The starting design is a nanobody that sits against a largely helical patch of its target, a dinitrogenase iron-molybdenum cofactor biosynthesis protein from Methanosarcinales.

Target: MKICATAESDNLDAAVAQHFGKSPYFIFVDSVTMEWEVVENPADRTEKGAGMQVAPILIERDVDLLITGKVGTNTSQILATAEIKVVQGVTGSVREALEEHKKMWTE

Starting design: EVQLVESGGGLVQPGGSLRLSCAASGGPGDFNSIGWFRQAPGKEREFVAAINRKEGTTAYADSVKGRFTISADNSKNTAYLQMNSLKPEDTAVYYCAKLGRSANKDWGQGTLVTVSS

Here is the predicted structure of the unmutated complex.
């Protein structure tokens, strides 16, 4: 499973960012190997519709699951159509969020 | 494994129309989502449109919304991208790909669309 978490900084101890398209960083994680990669958000985070610019990146990286605070309506439709599952309302660190999800798939 | 083949590209004038086809064959028959992408010279590949054939939902990049329409004919295992009101900025090689869990994008040759007067 390929996971994307929105992050306020460039490591797993960062807080989960609360707005998908305006997140400073994205952390991509392979749930099998637990290898991870940080990508700085390439979109203009000050503009409306930043989520629409970022969602294709998740599609191109074959992301299966997005962990974030909130996703805008138009962006949510793109992600759903591409069969990317979204977990919204996530707080705390990226590490904590990943550990919670890992328990769900290791059973 | 599913193989996707793009066709229908060509040269058109600004304001013109084209319909691209994405024919699927050879593999497990049950996948739901197909996406169209494009890559202009010197630029990164970008998302254009997607359709989930089971749910009947569609999604579009902002730059093409209202001008492009994605559809599917499940009896022919084919997705279409109807491109209207074409602009020079739409010039690119267009690719289709399977989306969803366990999808591995195996980019084909694509189909070239050139919009020029």
């Amino acid at each position: 499973m390929k996971i994307c978490a929105t992050a306020e900084s460039d490591n797993l101890d960062a807080a989960v960012a609360q707005h998908f398209g305006k997140s400073p960083y994205f952390i991509f994680v392979d749930s099998v190997t637990m290898e991870w990669e940080v990508v700085e958000n390439p979109a203009d985070r000050t503009e409306k519709g930043a989520g629409m610019q970022v969602a294709p990146i998740l599609i191109e990286r074959d992301v299966d699951l997005l962990i974030t605070g909130k996703v805008g309506t138009n962006t949510s439709q793109i992600l759903a159509t591409a069969e990317i599952k979204v977990v919204q309302g996530v707080t705390g660190s990226v590490r904590e969020a990943l550990e919670e999800h890992k328990k769900m798939w290791t059973e | 494994e599913v193989q996707l083949v793009e066709s229908g590209g060509g040269l058109v004038q600004p304001g013109g129309s084209l319909r691209l086809s994405c024919a699927a064959s050879g593999g497990p028959g049950d996948f739901n989502s197909i996406g169209w992408f494009r890559q202009a010279p010197g630029k990164e590949r970008e998302f254009v449109a997607a359709i989930n054939r089971k749910e009947g939902t569609t999604a579009y990049a902002d730059s093409v919304k209202g001008r492009f329409t994605i559809s599917a004919d499940n009896s022919k295992n084919t997705a279409y991208l109807q491109m209207n009101s074409l602009k020079p900025e739409d010039t690119a090689v267009y690719y289709c790909a399977k989306l969803g869990r366990s999808a591995n994008k195996d980019w084909g040759q694509g189909t070239l669309v050139t919009v020029s007067s």

Every structure and change in binding here is predicted, not measured. Residues are numbered sequentially along each chain, without an antibody numbering scheme.

The nanobody's framework residues F37 and F47 cover the target's P56, I59 and E60. Among its binding loops, CDR1 uses S33 to hydrogen-bond to target T81 and E83, while CDR2 meets Q77, I78 and T81. In CDR3, L99 rests against target A82, R101 reaches M1, and K105 pairs with D62. Each new design is made from, and compared with, the best so far, called the reference.

## Design 1

Where does the P28G, K105R variant land relative to the starting design? Above it in predicted binding, so it becomes the reference.

Position 28, in CDR1, has no lasting contact with the target either way. R105 keeps the lysine's salt bridge to target D62, a natural partner for a positive side chain, but lacks its hydrogen bond to the I59 backbone. These contacts do not explain the gain.

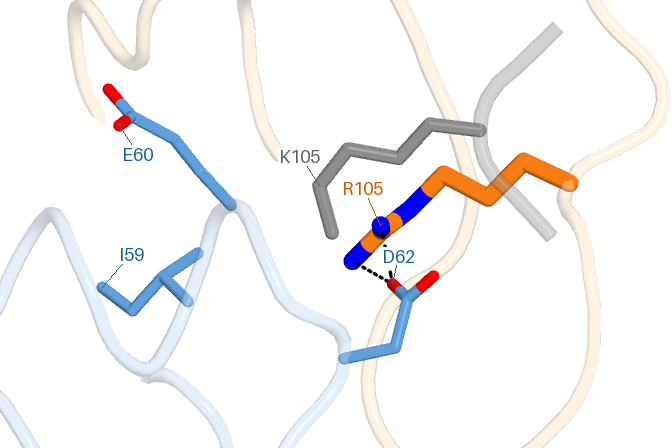
K105R is shown with the old side chain in gray, the new one in orange, and target I59, E60 and D62 in blue. In every panel, a dashed line is a polar contact in that particular model; the discussion ignores those that don't recur across predictions.

## Design 2

Would S33F with T57S make binding worse or better? Far worse, by prediction.

The nanobody can no longer be placed reliably on the target. In the reference, S33 hydrogen-bonds to target E83 and the T81 backbone, and T57 in CDR2 bonds to T81. Serine keeps a hydroxyl at 57, whereas phenylalanine trades the one at 33 for a bulky ring, making it the likelier cause.

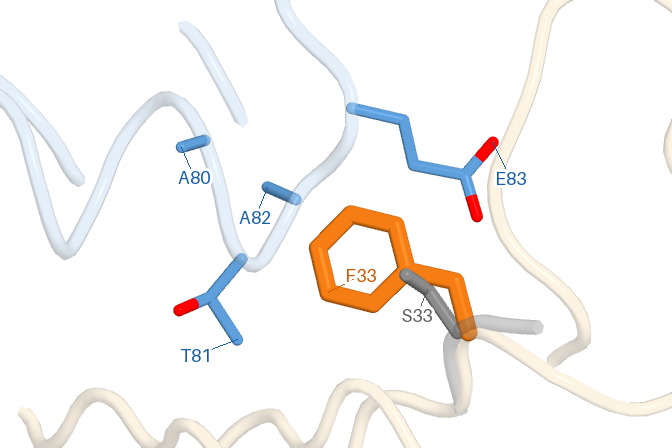
S33F is laid onto the reference pose beside target A80, T81, A82 and E83.

## Design 3

Does G100Y with R105K improve binding? No, predicted binding is far worse.

No dependable arrangement of the complex emerges. G100, in CDR3, only grazes target A82 and E83 in the reference, while R105 pairs with D62. Lysine made that same pairing in the starting design, so suspicion falls on tyrosine, which may crowd the loop or restrict its bending.

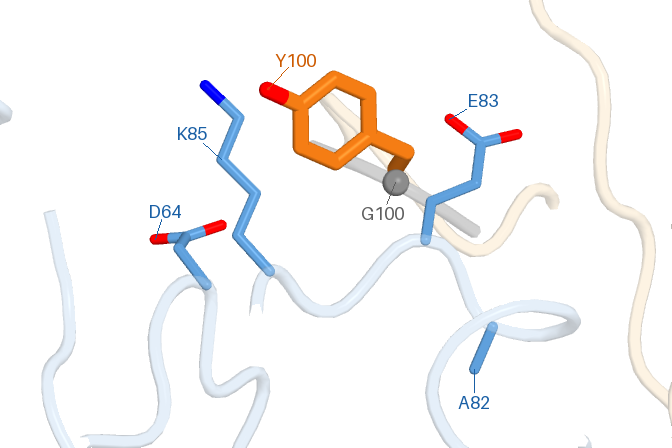
G100Y is overlaid on the reference pose near target D64, A82, E83 and K85.

## Design 4

Where does N52Q with T57L land against the reference? Below it in predicted binding.

Both edits lie in CDR2. Q52 still leans on target T81 and adds a hydrogen bond to the A80 backbone. L57 lies against target Q77 and T81 but cannot make threonine's hydrogen bond. Elsewhere, the nanobody's own D62 meets target M52, and its F47 stops pressing on target E60. The losses may outweigh the additions.

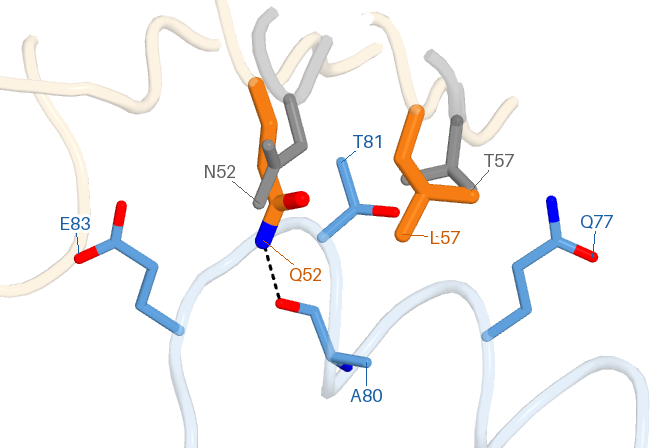
N52Q and T57L appear with target Q77, A80, T81 and E83.

## Design 5

Hypothetically, would S33Y and S102H make this a worse binder or a better one? A far worse one, as modelled.

Its position on the target becomes uncertain. S102, in CDR3, has no regular contact to lose, but S33 has its hydrogen bonds to target T81 and E83. Tyrosine also offers a hydroxyl, though probably too far from the backbone to stand in for serine's.

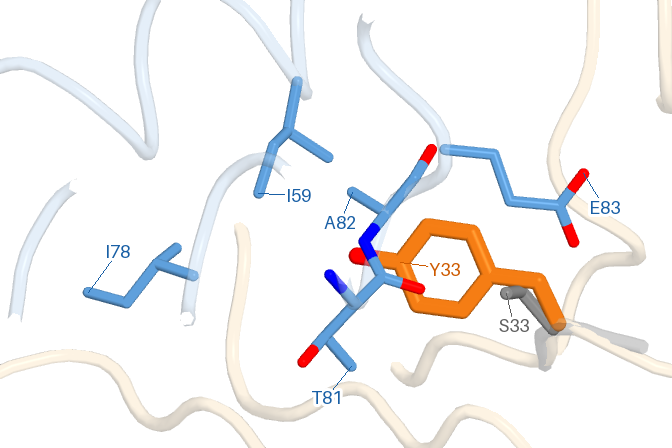
S33Y is superimposed on the reference pose among target I59, I78, T81, A82 and E83.

## Design 6

Do N52D and T58Q improve binding? No, they are expected to weaken it greatly.

The variant finds no convincing fit. In the reference, N52 rests on target T81, and T58 bonds to Q77 through its backbone, which glutamine could in principle also do. Aspartate brings a negative charge near target E83, so repulsion is one possible reason.

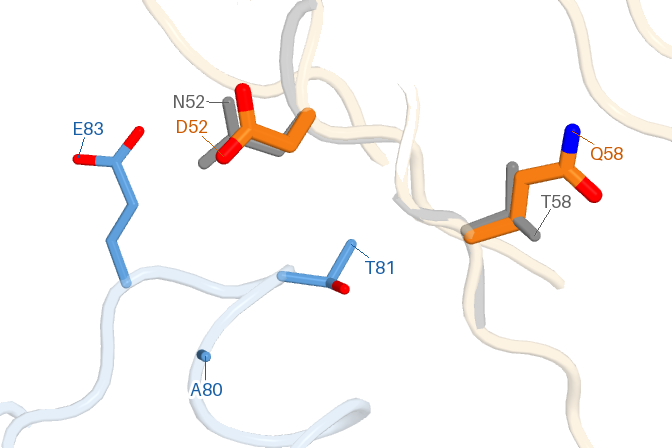
The N52D, T58Q variant is laid onto the reference pose by target A80, T81 and E83.

## Design 7

Where do L99R and R101Q leave the nanobody relative to the reference? Far below it in computed binding.

L99 simply rests on target A82. R99 hydrogen-bonds to the target backbone at V63 and A82, lies against E83 and forms a salt bridge with D64. Position 101 moves from brushing target D64 to brushing D62. However, the nanobody shifts, and despite new contacts elsewhere, F47 loses its hold on target I59 and E60. The added polar bonds may not repay that disturbance.

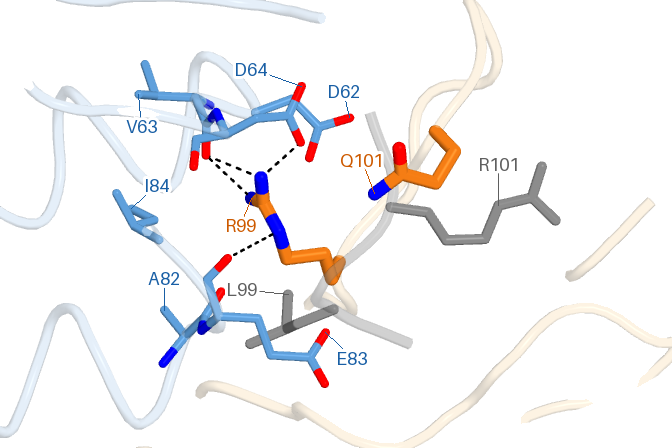
L99R and R101Q are drawn with target D62, V63, D64, A82, E83 and I84.

## Design 8

Would R101G with A103S make binding worse or better? Better, by prediction, and both edits join the reference.

These CDR3 positions stay at the fringe, with 101 skimming target D64 and 103 skimming D62 before and after. The difference is at R105, which now nestles against target D62 as well as pairing with its charge. The loop may settle more comfortably, though neither edit can be credited alone.

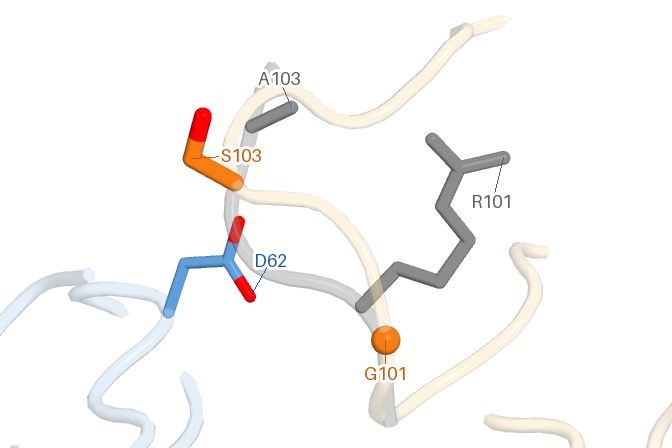
R101G and A103S are shown near target D62.

## Design 9

Does N52Y with G100E improve binding? No, it makes predicted binding worse.

The nanobody adopts a different pose. Where N52 met target T81, Y52 lies against M52 and I78 and hydrogen-bonds to the M52 backbone. E100 presses on target T81, replacing glycine's faint contact with A82 and E83. The larger side chains may not fit the earlier arrangement.

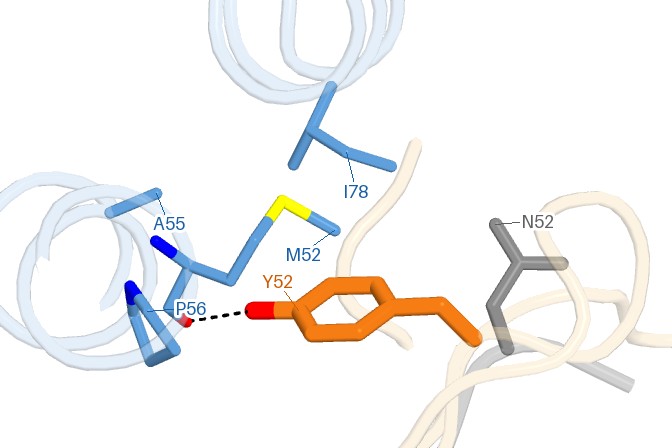
N52Y appears with target M52, A55, P56 and I78, with the old binder laid onto the new pose.

## Design 10

Where does the T57I, N104R variant land relative to the reference? Far below it in modelled binding.

Isoleucine is branched like threonine but has no hydroxyl, so I57 touches target A80 and T81 without the hydrogen bond to T81. In CDR3, N104 grazes target K2 and D62, while R104 holds no consistent contact. As with T57L, the missing hydrogen bond is a plausible cost.

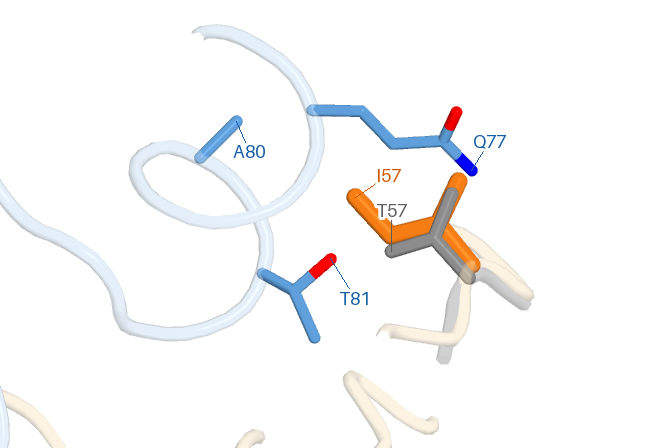
T57I is drawn beside target Q77, A80 and T81.

## Design 11

Hypothetically, would T57Q and G100S weaken binding or strengthen it? They are predicted to weaken it sharply.

The complex is too uncertain for new contacts to be read. Glutamine can hydrogen-bond, but may be too long to reproduce threonine's bond to target T81. Even a small serine could cost position 100 the room or flexibility that glycine has beside target A82 and E83.

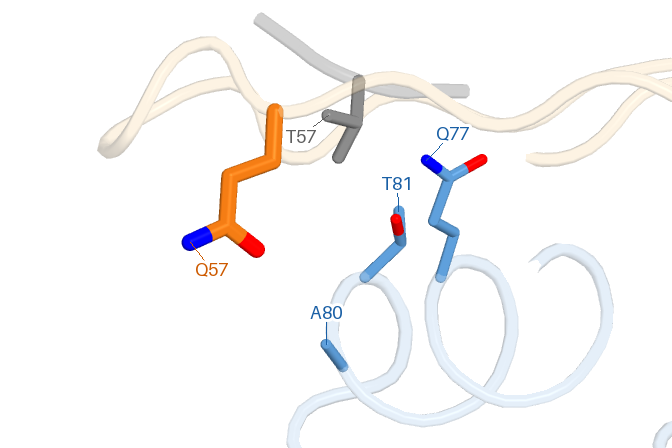
T57Q is shown with target Q77, A80 and T81.

## Design 12

Do F31I and I34M improve binding? Yes, predicted binding improves, and this design becomes the reference.

Neither CDR1 position keeps up a contact with the target, before or after. Elsewhere, N52 gains a hydrogen bond to the backbone of target T81, and the R105 backbone gains one to target D62, while the S33 side chain loses its bond to E83. These hydrophobic swaps may act indirectly, by adjusting how the loops sit.

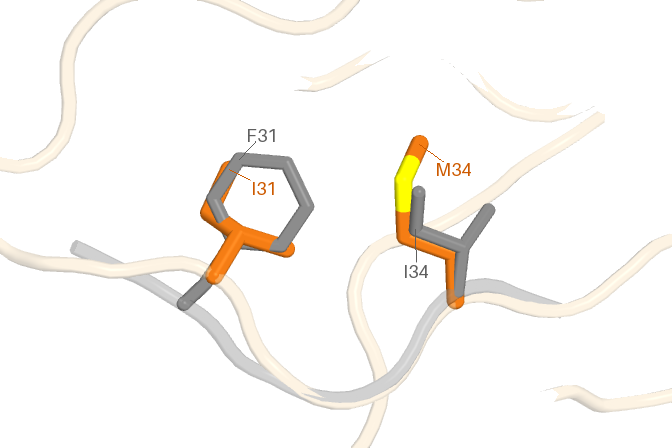
F31I and I34M are shown with no target residue close enough to draw.

## Design 13

Where does S33R with S103A land against the reference? Far below it in predicted binding.

No trustworthy placement results. S103 only skims target D62, and alanine was tolerated there earlier. Arginine might seem a good partner for target E83, but S33 sits close against that residue and the T81 backbone. Like the aromatic rings, arginine is probably too large.

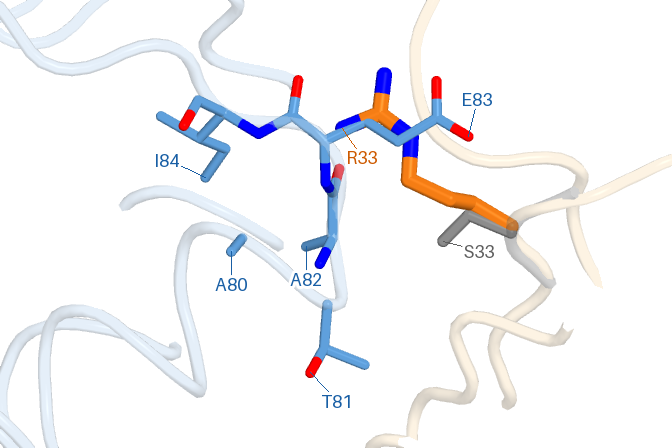
S33R is overlaid on the reference pose with target A80, T81, A82, E83 and I84.

## Design 14

Would L99N with R105K make binding worse or better? Far worse, as computed.

How the variant would sit is unclear. Asparagine puts a polar amide where leucine meets the methyl group of target A82. Lysine keeps the charge at 105 but may not reproduce arginine's fit, which now includes hydrogen bonds to target D62 and the I59 backbone. Either edit could contribute.

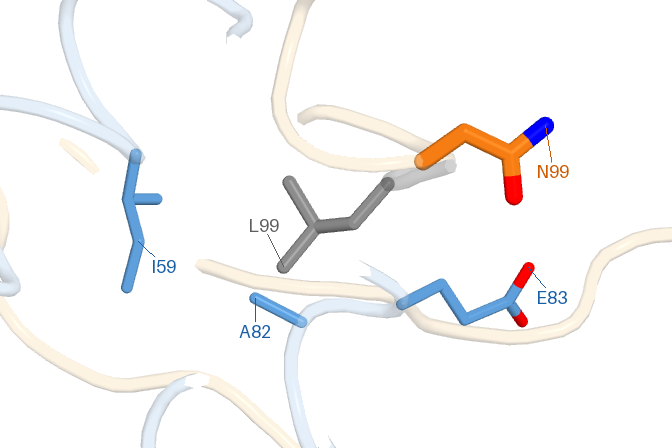
L99N is laid onto the reference pose near target I59, A82 and E83.

## Design 15

Does I51V with G100T improve binding? No, it is expected to make binding far worse.

The nanobody has no well-defined placement, although I51, in CDR2, only brushes target T81 in the reference, and G100 only brushes A82 and E83. Such light contacts do not explain the loss. A need for glycine at 100 would fit all its replacements, though each came with another edit.

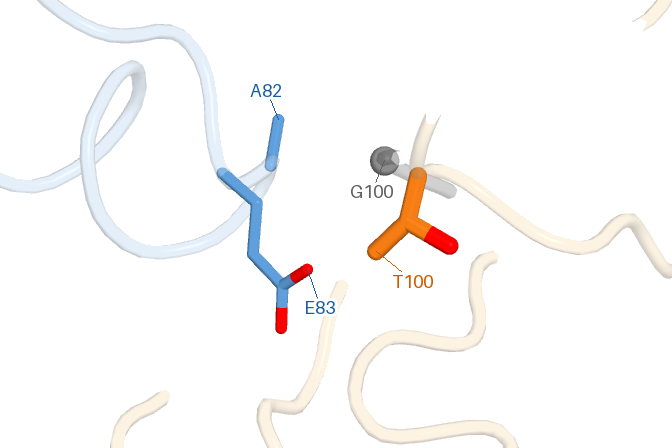
G100T appears next to target A82 and E83.

## Design 16

Where does the L99Y, G101Y variant land relative to the reference? Far below it in predicted binding.

No reliable complex is found. L99 rests on target A82 in the reference, and G101 lightly meets D64 and E83. Two aromatic rings may overcrowd CDR3. Since position 101 once accommodated a long arginine, 99 may be the tighter spot.

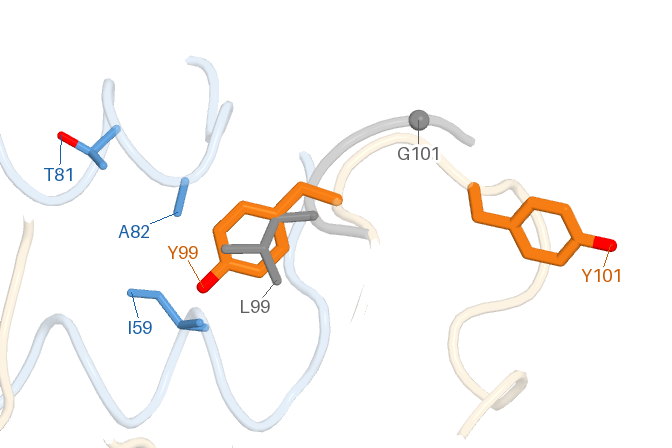
L99Y and G101Y are superimposed on the reference pose by target I59, T81 and A82.

## What the predictions favor

The best overall is design 12, which carries P28G, F31I, I34M, R101G, A103S and K105R. Its interface is modelled with confidence, and it is predicted to bind far better than the starting design.

Final design: EVQLVESGGGLVQPGGSLRLSCAASGGGGDINSMGWFRQAPGKEREFVAAINRKEGTTAYADSVKGRFTISADNSKNTAYLQMNSLKPEDTAVYYCAKLGGSSNRDWGQGTLVTVSS

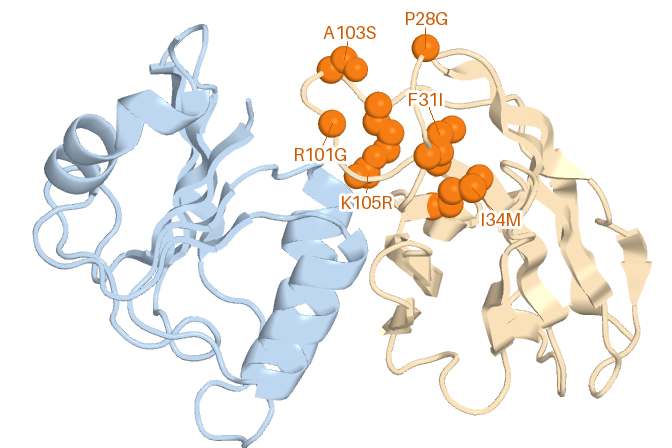
The final complex shows the target in pale blue and the binder in pale orange, with side chains that differ from the start as orange spheres.

The predicted gains come from designs that conserve the central contacts and mostly adjust residues around them. Because edits came in pairs, preferences at single positions remain inferences.

On one side of the site, the predictions favor the nanobody's aromatic F37 and F47 over target P56, I59 and E60, and a positive side chain at 105, arginine in the best design, against target D62. On the other, they favor compact, neutral hydrogen-bonders around target T81, namely S33, N52 and T57. These are supported by the T58 backbone bonding to target Q77, a small A59 against I78 and T81, and a hydrophobic L99 on A82.

They disfavor bulk at binder position 33, replacing N52, T57 or G100, and polar or larger residues at 99. Extra contacts that move the nanobody out of its pose also go with weaker predicted binding, so the favored approach is to preserve this close fit and tune the loops around it.